# Mutating a nanobody against a DUF721 protein

The target was a DUF721 domain-containing protein from Thermotogota, and the sequence used may represent just one domain of it.

Target sequence: MKELREILDELARRNKLFLQIKSRMVLREWERIVGEHVARHTTPFINGNTLVITCDDPIWLMEISFFKDEIKRKFNDLAGIEIVKKVVLKRR

The binding site combined a helical stretch, from Pro58 to Lys68, with a strand running from Lys86 to Arg91. The binder was a nanobody of 115 residues, numbered here sequentially along the chain rather than by an antibody scheme.

Starting nanobody: QVQLVESGGGLVQAGGSLRLSCAASGFTSPINAVAWYRQAPGKEREWVAAIPAEVDYTKYADSVKGRFTISRDNAKNTVYLQMNSLKPEDTAVYYCYVESDDDYWGQGTQVTVSA

Folding the sequences together gives this model.
């Protein structure tokens, strides 16, 4: 018998709504993904398959750009499926 | 249409200098940062230098500090990489990277440093 998580993960791969729900669950763990210091300076949100990270400091924005692939990987690892395909940085 | 046009690569003897240029055009969203990466044959692409938009700040990989200088000309939408005291291990394809509403990569310019 498949566990509830396995059932939801399977449905999420097939349904945009379930992907949105899973994304919100993972975003509650933002500090675990990026660490305390980055989390304090950033606000994340998901638009489709894009993780948008807003930050108010251009130097911090540049520094975070070096870790976009790692952030994407950690997000998707916590989600258990590939939700984020692109990470975009924006200035607040 | 976004375009990144890289130039300035070539063949140079060890100890020589080259200046790479990355001219950006067609961006409709703000550019957040520009960086140079390089990839030697059989190796993973590695970061070299970066400059954020709007502020006077630069960052370099340890392997190029003191030899390379990244700079920008906002009037021309162009970022430069001045490479001095070149070594054979600097031989690679150099790529311009722009972070904006997406990740943008140039096609690369070959830098070859002969012993």
């Amino acid at each position: 018998m498949k566990e509830l998580r396995e059932i939801l993960d399977e449905l999420a791969r097939r349904n945009k709504l379930f992907l949105q729900i899973k994304s919100r669950m993972v975003l509650r763990e933002w500090e675990r993904i990026v660490g305390e210091h980055v989390a304090r300076h950033t606000t994340p949100f998901i638009n489709g398959n894009t993780l948008v990270i807003t930050c108010d400091d251009p130097i911090w924005l540049m520094e975070i750009s070096f870790f976009k692939d790692e952030i994407k990987r950690k997000f998707n690892d916590l989600a258990g499926i590939e939700i984020v395909k692109k990470v975009v940085l924006k200035r607040r | 249409q976004v375009q990144l046009v890289e130039s300035g690569g070539g063949l140079v003897q060890a100890g020589g200098s080259l200046r790479l240029s990355c001219a950006a055009s067609g961006f409709t969203s703000p550019i957040n940062a520009v960086a140079w990466y390089r990839q030697a044959p059989g190796k993973e692409r590695e970061w070299v230098a970066a400059i954020p938009a709007e502020v006077d700040y630069t960052k370099y990989a340890d392997s190029v500090k003191g030899r390379f200088t990244i700079s920008r000309d906002n009037a021309k939408n162009t970022v430069y990489l001045q490479m001095n005291s070149l070594k054979p291990e600097d031989t690679a394809v150099y790529y311009c990277y722009v972070e904006s509403d997406d990740d943008y990569w140039g096609q690369g310019t070959q830098v070859t440093v002969s012993a």

Every structure and binding effect described here was predicted by computer, not measured. Each mutant was made from the working design, the best sequence up to that point, and compared with it.

## Aspartate 103 to asparagine

This CDR3 mutation was computed to be unfavorable. Asp103 had formed a salt bridge with the target's Lys68. Asparagine instead hydrogen-bonded to Lys68 and the backbone of Val87, while the binder's Asn32 gained contact with the target's Leu61. These gains apparently did not repay the lost charge pairing.

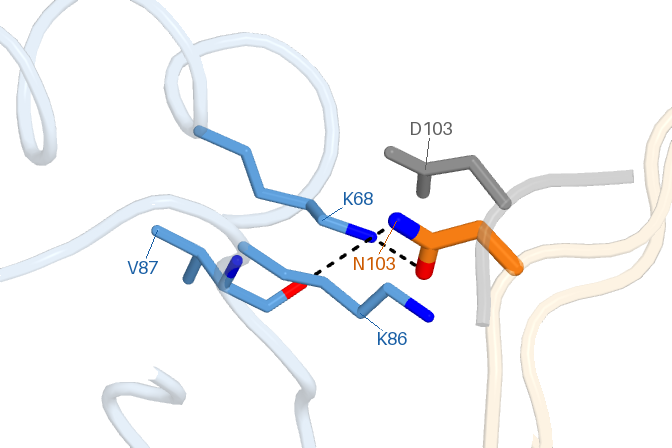
Aspartate 103 (gray) to asparagine (orange), with the target's Lys68, Lys86 and Val87 in blue. Throughout, dashed lines are the polar contacts of just the one model drawn; a bond that most other predictions lack is treated as absent in the text.

## Asparagine 32 to tryptophan

Tryptophan at this CDR1 position was computed to be strongly unfavorable. Asn32 had hydrogen-bonded to the backbone of the target's Leu89. The mutant could not be placed reliably on the target, so its contacts are unknown, though the large ring may simply not have fitted beside the strand.

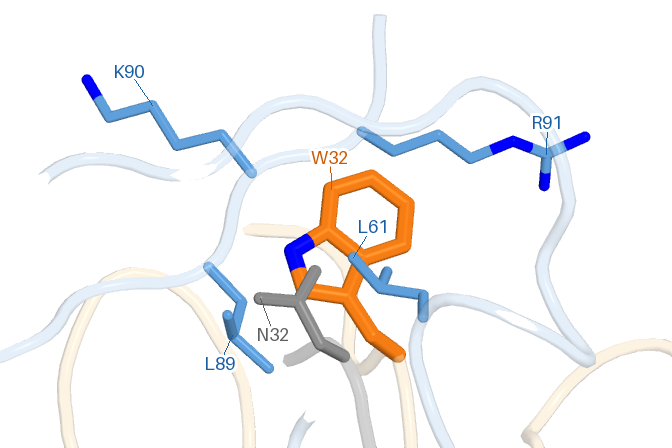
Asparagine 32 to tryptophan, with the target's Leu61, Leu89, Lys90 and Arg91.

## Alanine 33 to valine

The prediction for this CDR1 mutation was favorable. Like alanine, valine rested against the target's Met62, and the binder's Lys59 now reached that methionine too. A slightly larger hydrophobic side chain probably filled the space better. Val33 joined the working design.

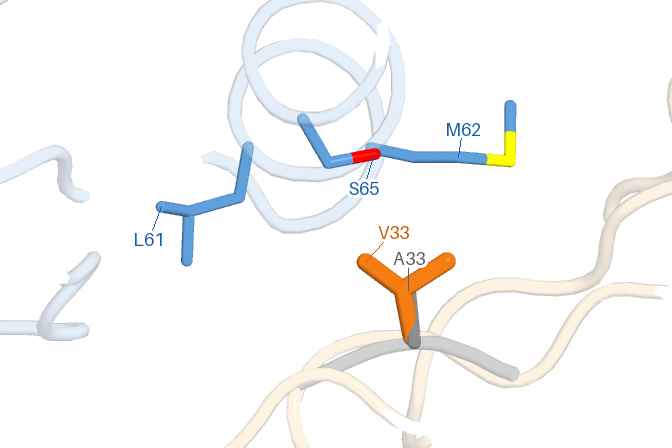
Alanine 33 to valine, with the target's Leu61, Met62 and Ser65.

## Aspartate 103 to asparagine, alongside Val33

On the new working design, this mutation was again computed to be unfavorable. Hydrogen bonds to the target's Lys68 and Val87 backbone once more replaced the salt bridge, strengthening the case that the negative charge mattered.

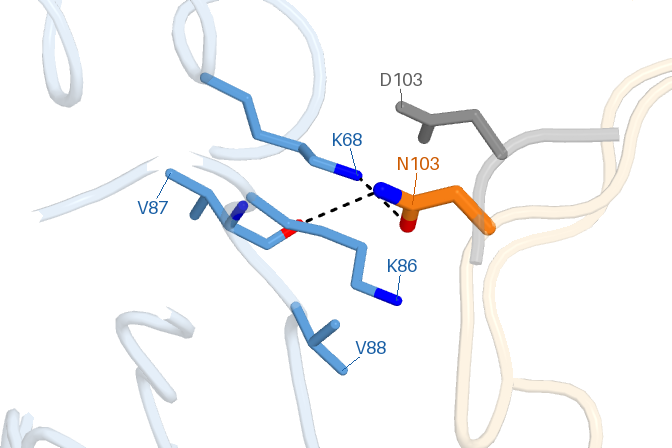
Aspartate 103 to asparagine, with the target's Lys68, Lys86, Val87 and Val88.

## Tyrosine 57 to tryptophan

Enlarging this CDR2 ring was predicted to be unfavorable. Tyrosine and tryptophan both lay against the target's Ile59 and Met62, so the contacts did not explain the difference.

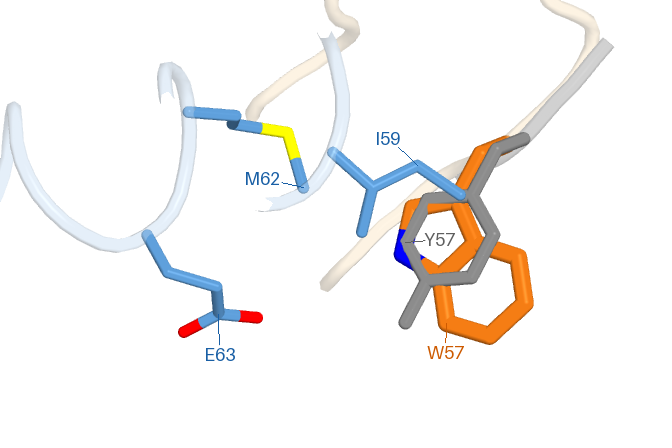
Tyrosine 57 to tryptophan, with the target's Ile59, Met62 and Glu63.

## Tyrosine 57 to glutamate

Glutamate was also computed to be unfavorable. It still touched the target's Ile59, but both it and the binder's Lys59 lost contact with Met62. A charged group was probably a poor substitute for a ring on this hydrophobic surface.

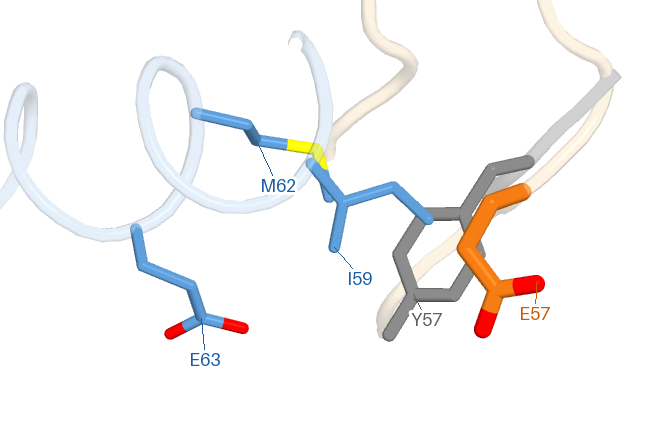
Tyrosine 57 to glutamate, with the target's Ile59, Met62 and Glu63.

## Aspartate 102 to threonine

In CDR3, this substitution gave an unfavorable prediction. Asp102 had made a salt bridge with the target's Lys86, which threonine only grazed. Threonine changes both charge and shape, branching close to the backbone, so the cost could not be assigned to charge alone.

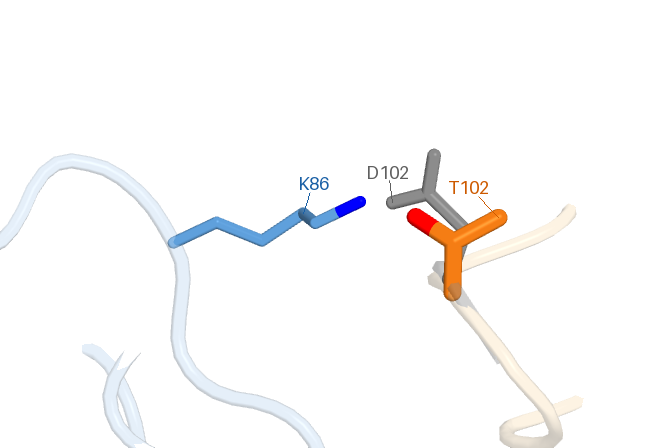
Aspartate 102 to threonine, with the target's Lys86.

## Aspartate 102 to glutamine

The computed effect of glutamine was unfavorable as well. The salt bridge to the target's Lys86 gave way to a marginal contact. This side chain is neutral and longer than aspartate, and the extra length may have suited the loop poorly.

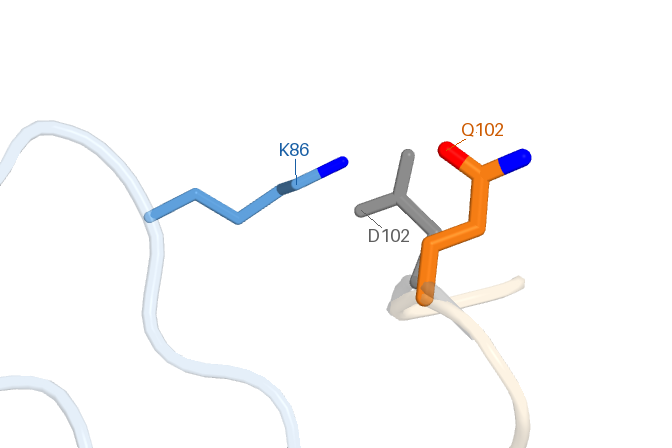
Aspartate 102 to glutamine, with the target's Lys86.

## Tyrosine 57 to arginine

Arginine was computed to be unfavorable. As with glutamate, contact with the target's Ile59 survived, while binder positions 57 and 59 both lost Met62. Flexible side chains of either charge seemed ill matched to this nonpolar patch.

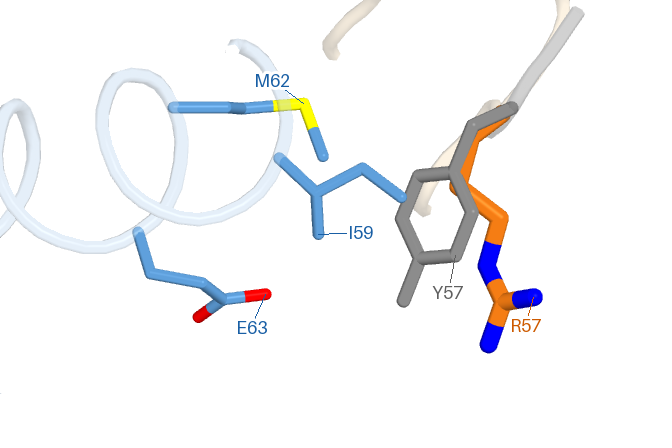
Tyrosine 57 to arginine, with the target's Ile59, Met62 and Glu63.

## Alanine 53 to serine

This CDR2 mutation was computed to be roughly neutral. Alanine had only skimmed the target's Pro58 and Arg91, and serine skimmed just Pro58. At the rim of the interface, an added hydroxyl presumably had little to gain or disturb. The working design kept alanine.

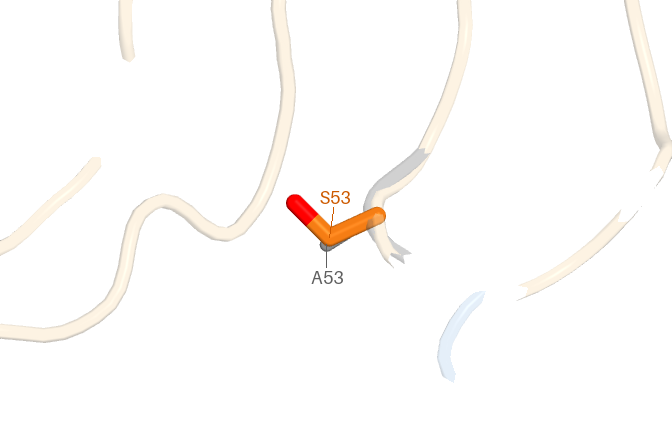
Alanine 53 to serine, with no target residue near enough to be drawn.

## Isoleucine 51 to phenylalanine

Phenylalanine at this CDR2 position was computed to be strongly favorable. Neither the old side chain nor the new one made more than glancing contact with the target's Met62. The gains appeared elsewhere: the binder's Asn32 met Leu61, its Val33 met Ser65, and its Glu54 settled against Arg91, already its salt-bridge partner.

The ring may have acted indirectly, adjusting the nanobody's own packing so that its loops sat better on the target. Phe51 was carried forward with Val33.

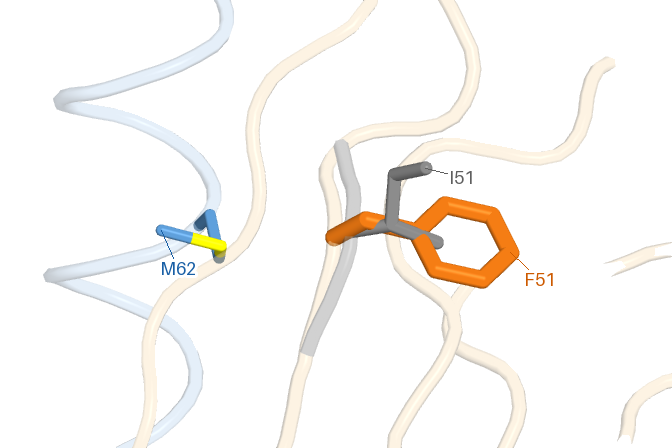
Isoleucine 51 to phenylalanine, with the target's Met62.

## Valine 33 to histidine

This mutation produced a strongly unfavorable prediction. Histidine kept valine's contact with the target's Met62 but lost Ser65. Although the binder's Val55 gained Ile59, close packing was lost between its Glu54 and Arg91, its Lys59 and Met62, and its Glu99 and Lys68. Such scattered losses suggested that a bulky, polar ring unsettled a spot sized for valine.

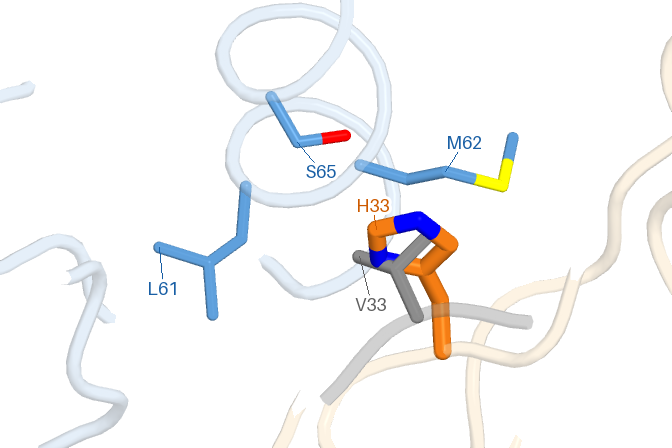
Valine 33 to histidine, with the target's Leu61, Met62 and Ser65.

## Tyrosine 57 to histidine

Here the computed effect was about neutral. Histidine retained the target's Ile59 but not Met62, and the binder's Asn32 slipped away from Leu61. Direct contact with Met62 therefore seemed dispensable at position 57, where a compact, mostly uncharged ring may have been enough. Tyrosine stayed in the working design.

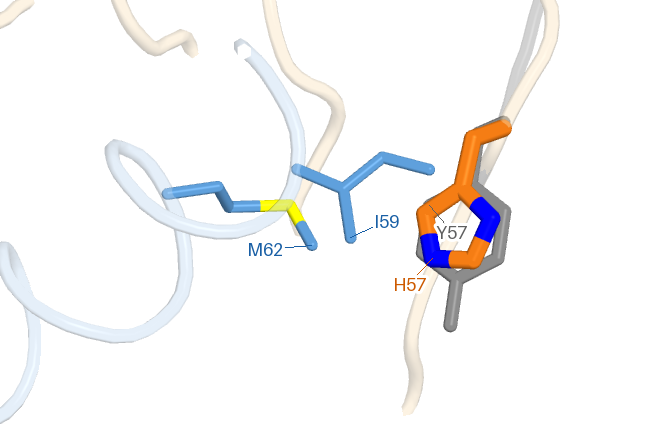
Tyrosine 57 to histidine, with the target's Ile59 and Met62.

## Tyrosine 97 to glutamine

Removing this CDR3 ring was computed to be unfavorable. Tyrosine had only brushed the target's Ser65 and Lys68, and glutamine made no lasting contact.

The binder's Glu99 gained Ser65, but its Val33 lost that residue, its Glu54 no longer lay snugly against Arg91, and its Asn32 lost the hydrogen bond to the Leu89 backbone. The tyrosine may have been bracing other interface residues.

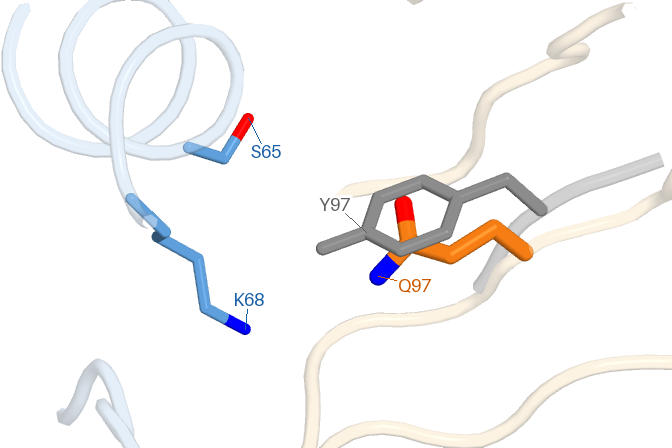
Tyrosine 97 to glutamine, with the target's Ser65 and Lys68.

## Tyrosine 97 to glutamate

Glutamate, too, was predicted to be unfavorable. It held no steady contact with the target, despite the positive Lys68 nearby. The binder's Val55 gained Ile59 and its Glu99 gained Ser65, but its Val33 lost Ser65, and its Asn32 lost both Leu61 and the Leu89 hydrogen bond. The losses shared by both replacements again pointed to a supporting role for the ring.

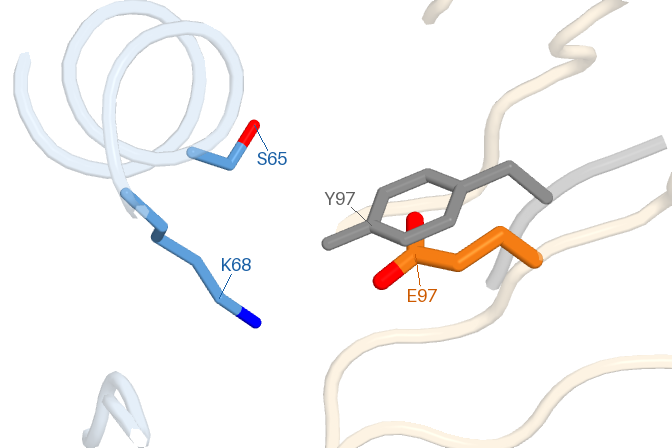
Tyrosine 97 to glutamate, with the target's Ser65 and Lys68.

## Proline 52 to alanine

This change in CDR2 was computed to be unfavorable. Alanine preserved proline's contacts with the target's Pro58 and Met62, but the binder's Glu54 lost its close packing with Arg91. Proline restricts the backbone, and it may have held the loop in a useful shape.

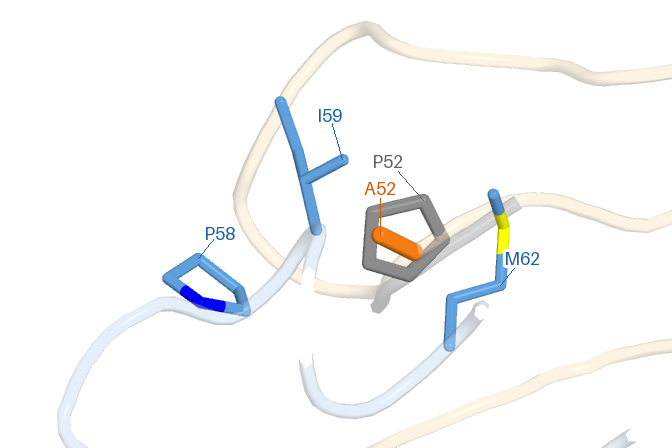
Proline 52 to alanine, with the target's Pro58, Ile59 and Met62.

## Aspartate 102 to asparagine

The prediction was essentially unchanged by asparagine. Aspartate had lain against the target's Lys86 and formed a salt bridge with it, whereas asparagine hardly reached it. Asparagine shares aspartate's shape, unlike threonine and glutamine, so shape may have mattered more than charge. However, those two were tested before Phe51 was added, which limited the comparison. Asp102 was retained.

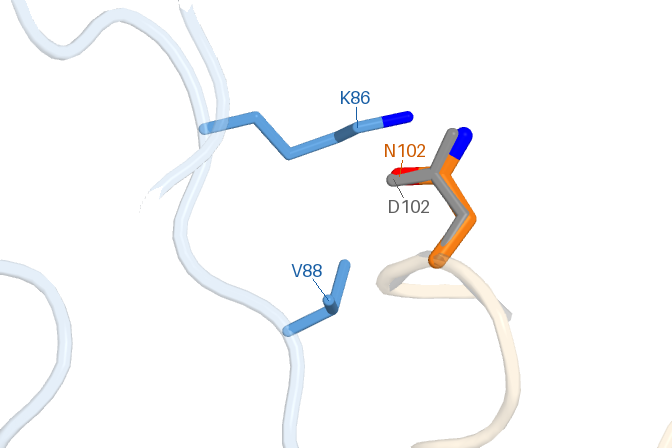
Aspartate 102 to asparagine, with the target's Lys86 and Val88.

## The final design

The best design carried two mutations, alanine 33 to valine and isoleucine 51 to phenylalanine. It was computed to be far more favorable than the starting nanobody, and its interface was predicted with confidence.

Final nanobody: QVQLVESGGGLVQAGGSLRLSCAASGFTSPINVVAWYRQAPGKEREWVAAFPAEVDYTKYADSVKGRFTISRDNAKNTVYLQMNSLKPEDTAVYYCYVESDDDYWGQGTQVTVSA

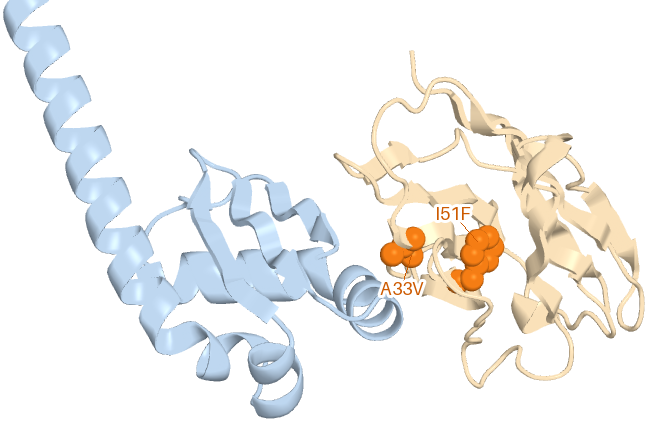
The final complex, with the target in pale blue, the binder in pale orange and the side chains that differ from the start as orange spheres.

## What this target wants from a binder

The predictions favored nonpolar cover for the target's helix, centered on Met62. The binder's Val33, Ala50, Pro52 and Tyr57 surrounded that methionine, with Val55 against Pro58 and the framework's Trp47 against Phe66. Position 33 did best with a small, branched hydrophobic residue, position 52 with proline, and position 57 with a single ring.

Around this patch, the modelled interface relied on polar partners. The binder's Asn32 and Glu99 hydrogen-bonded to the target's Leu89 backbone. Salt bridges joined the binder's Glu54 to Arg91, Lys59 to Glu63, Asp102 to Lys86, and both Glu99 and Asp103 to Lys68. Of the charges tested, that of Asp103 appeared more important, since position 102 tolerated asparagine.

The predictions also favored Phe51 and Tyr97, aromatic residues that scarcely met the target and probably supported the loops. They argued against bulky rings at positions 32 and 33, tryptophan or a charged side chain at 57, glutamine or glutamate at 97, threonine or glutamine at 102, and giving up the negative charge at 103.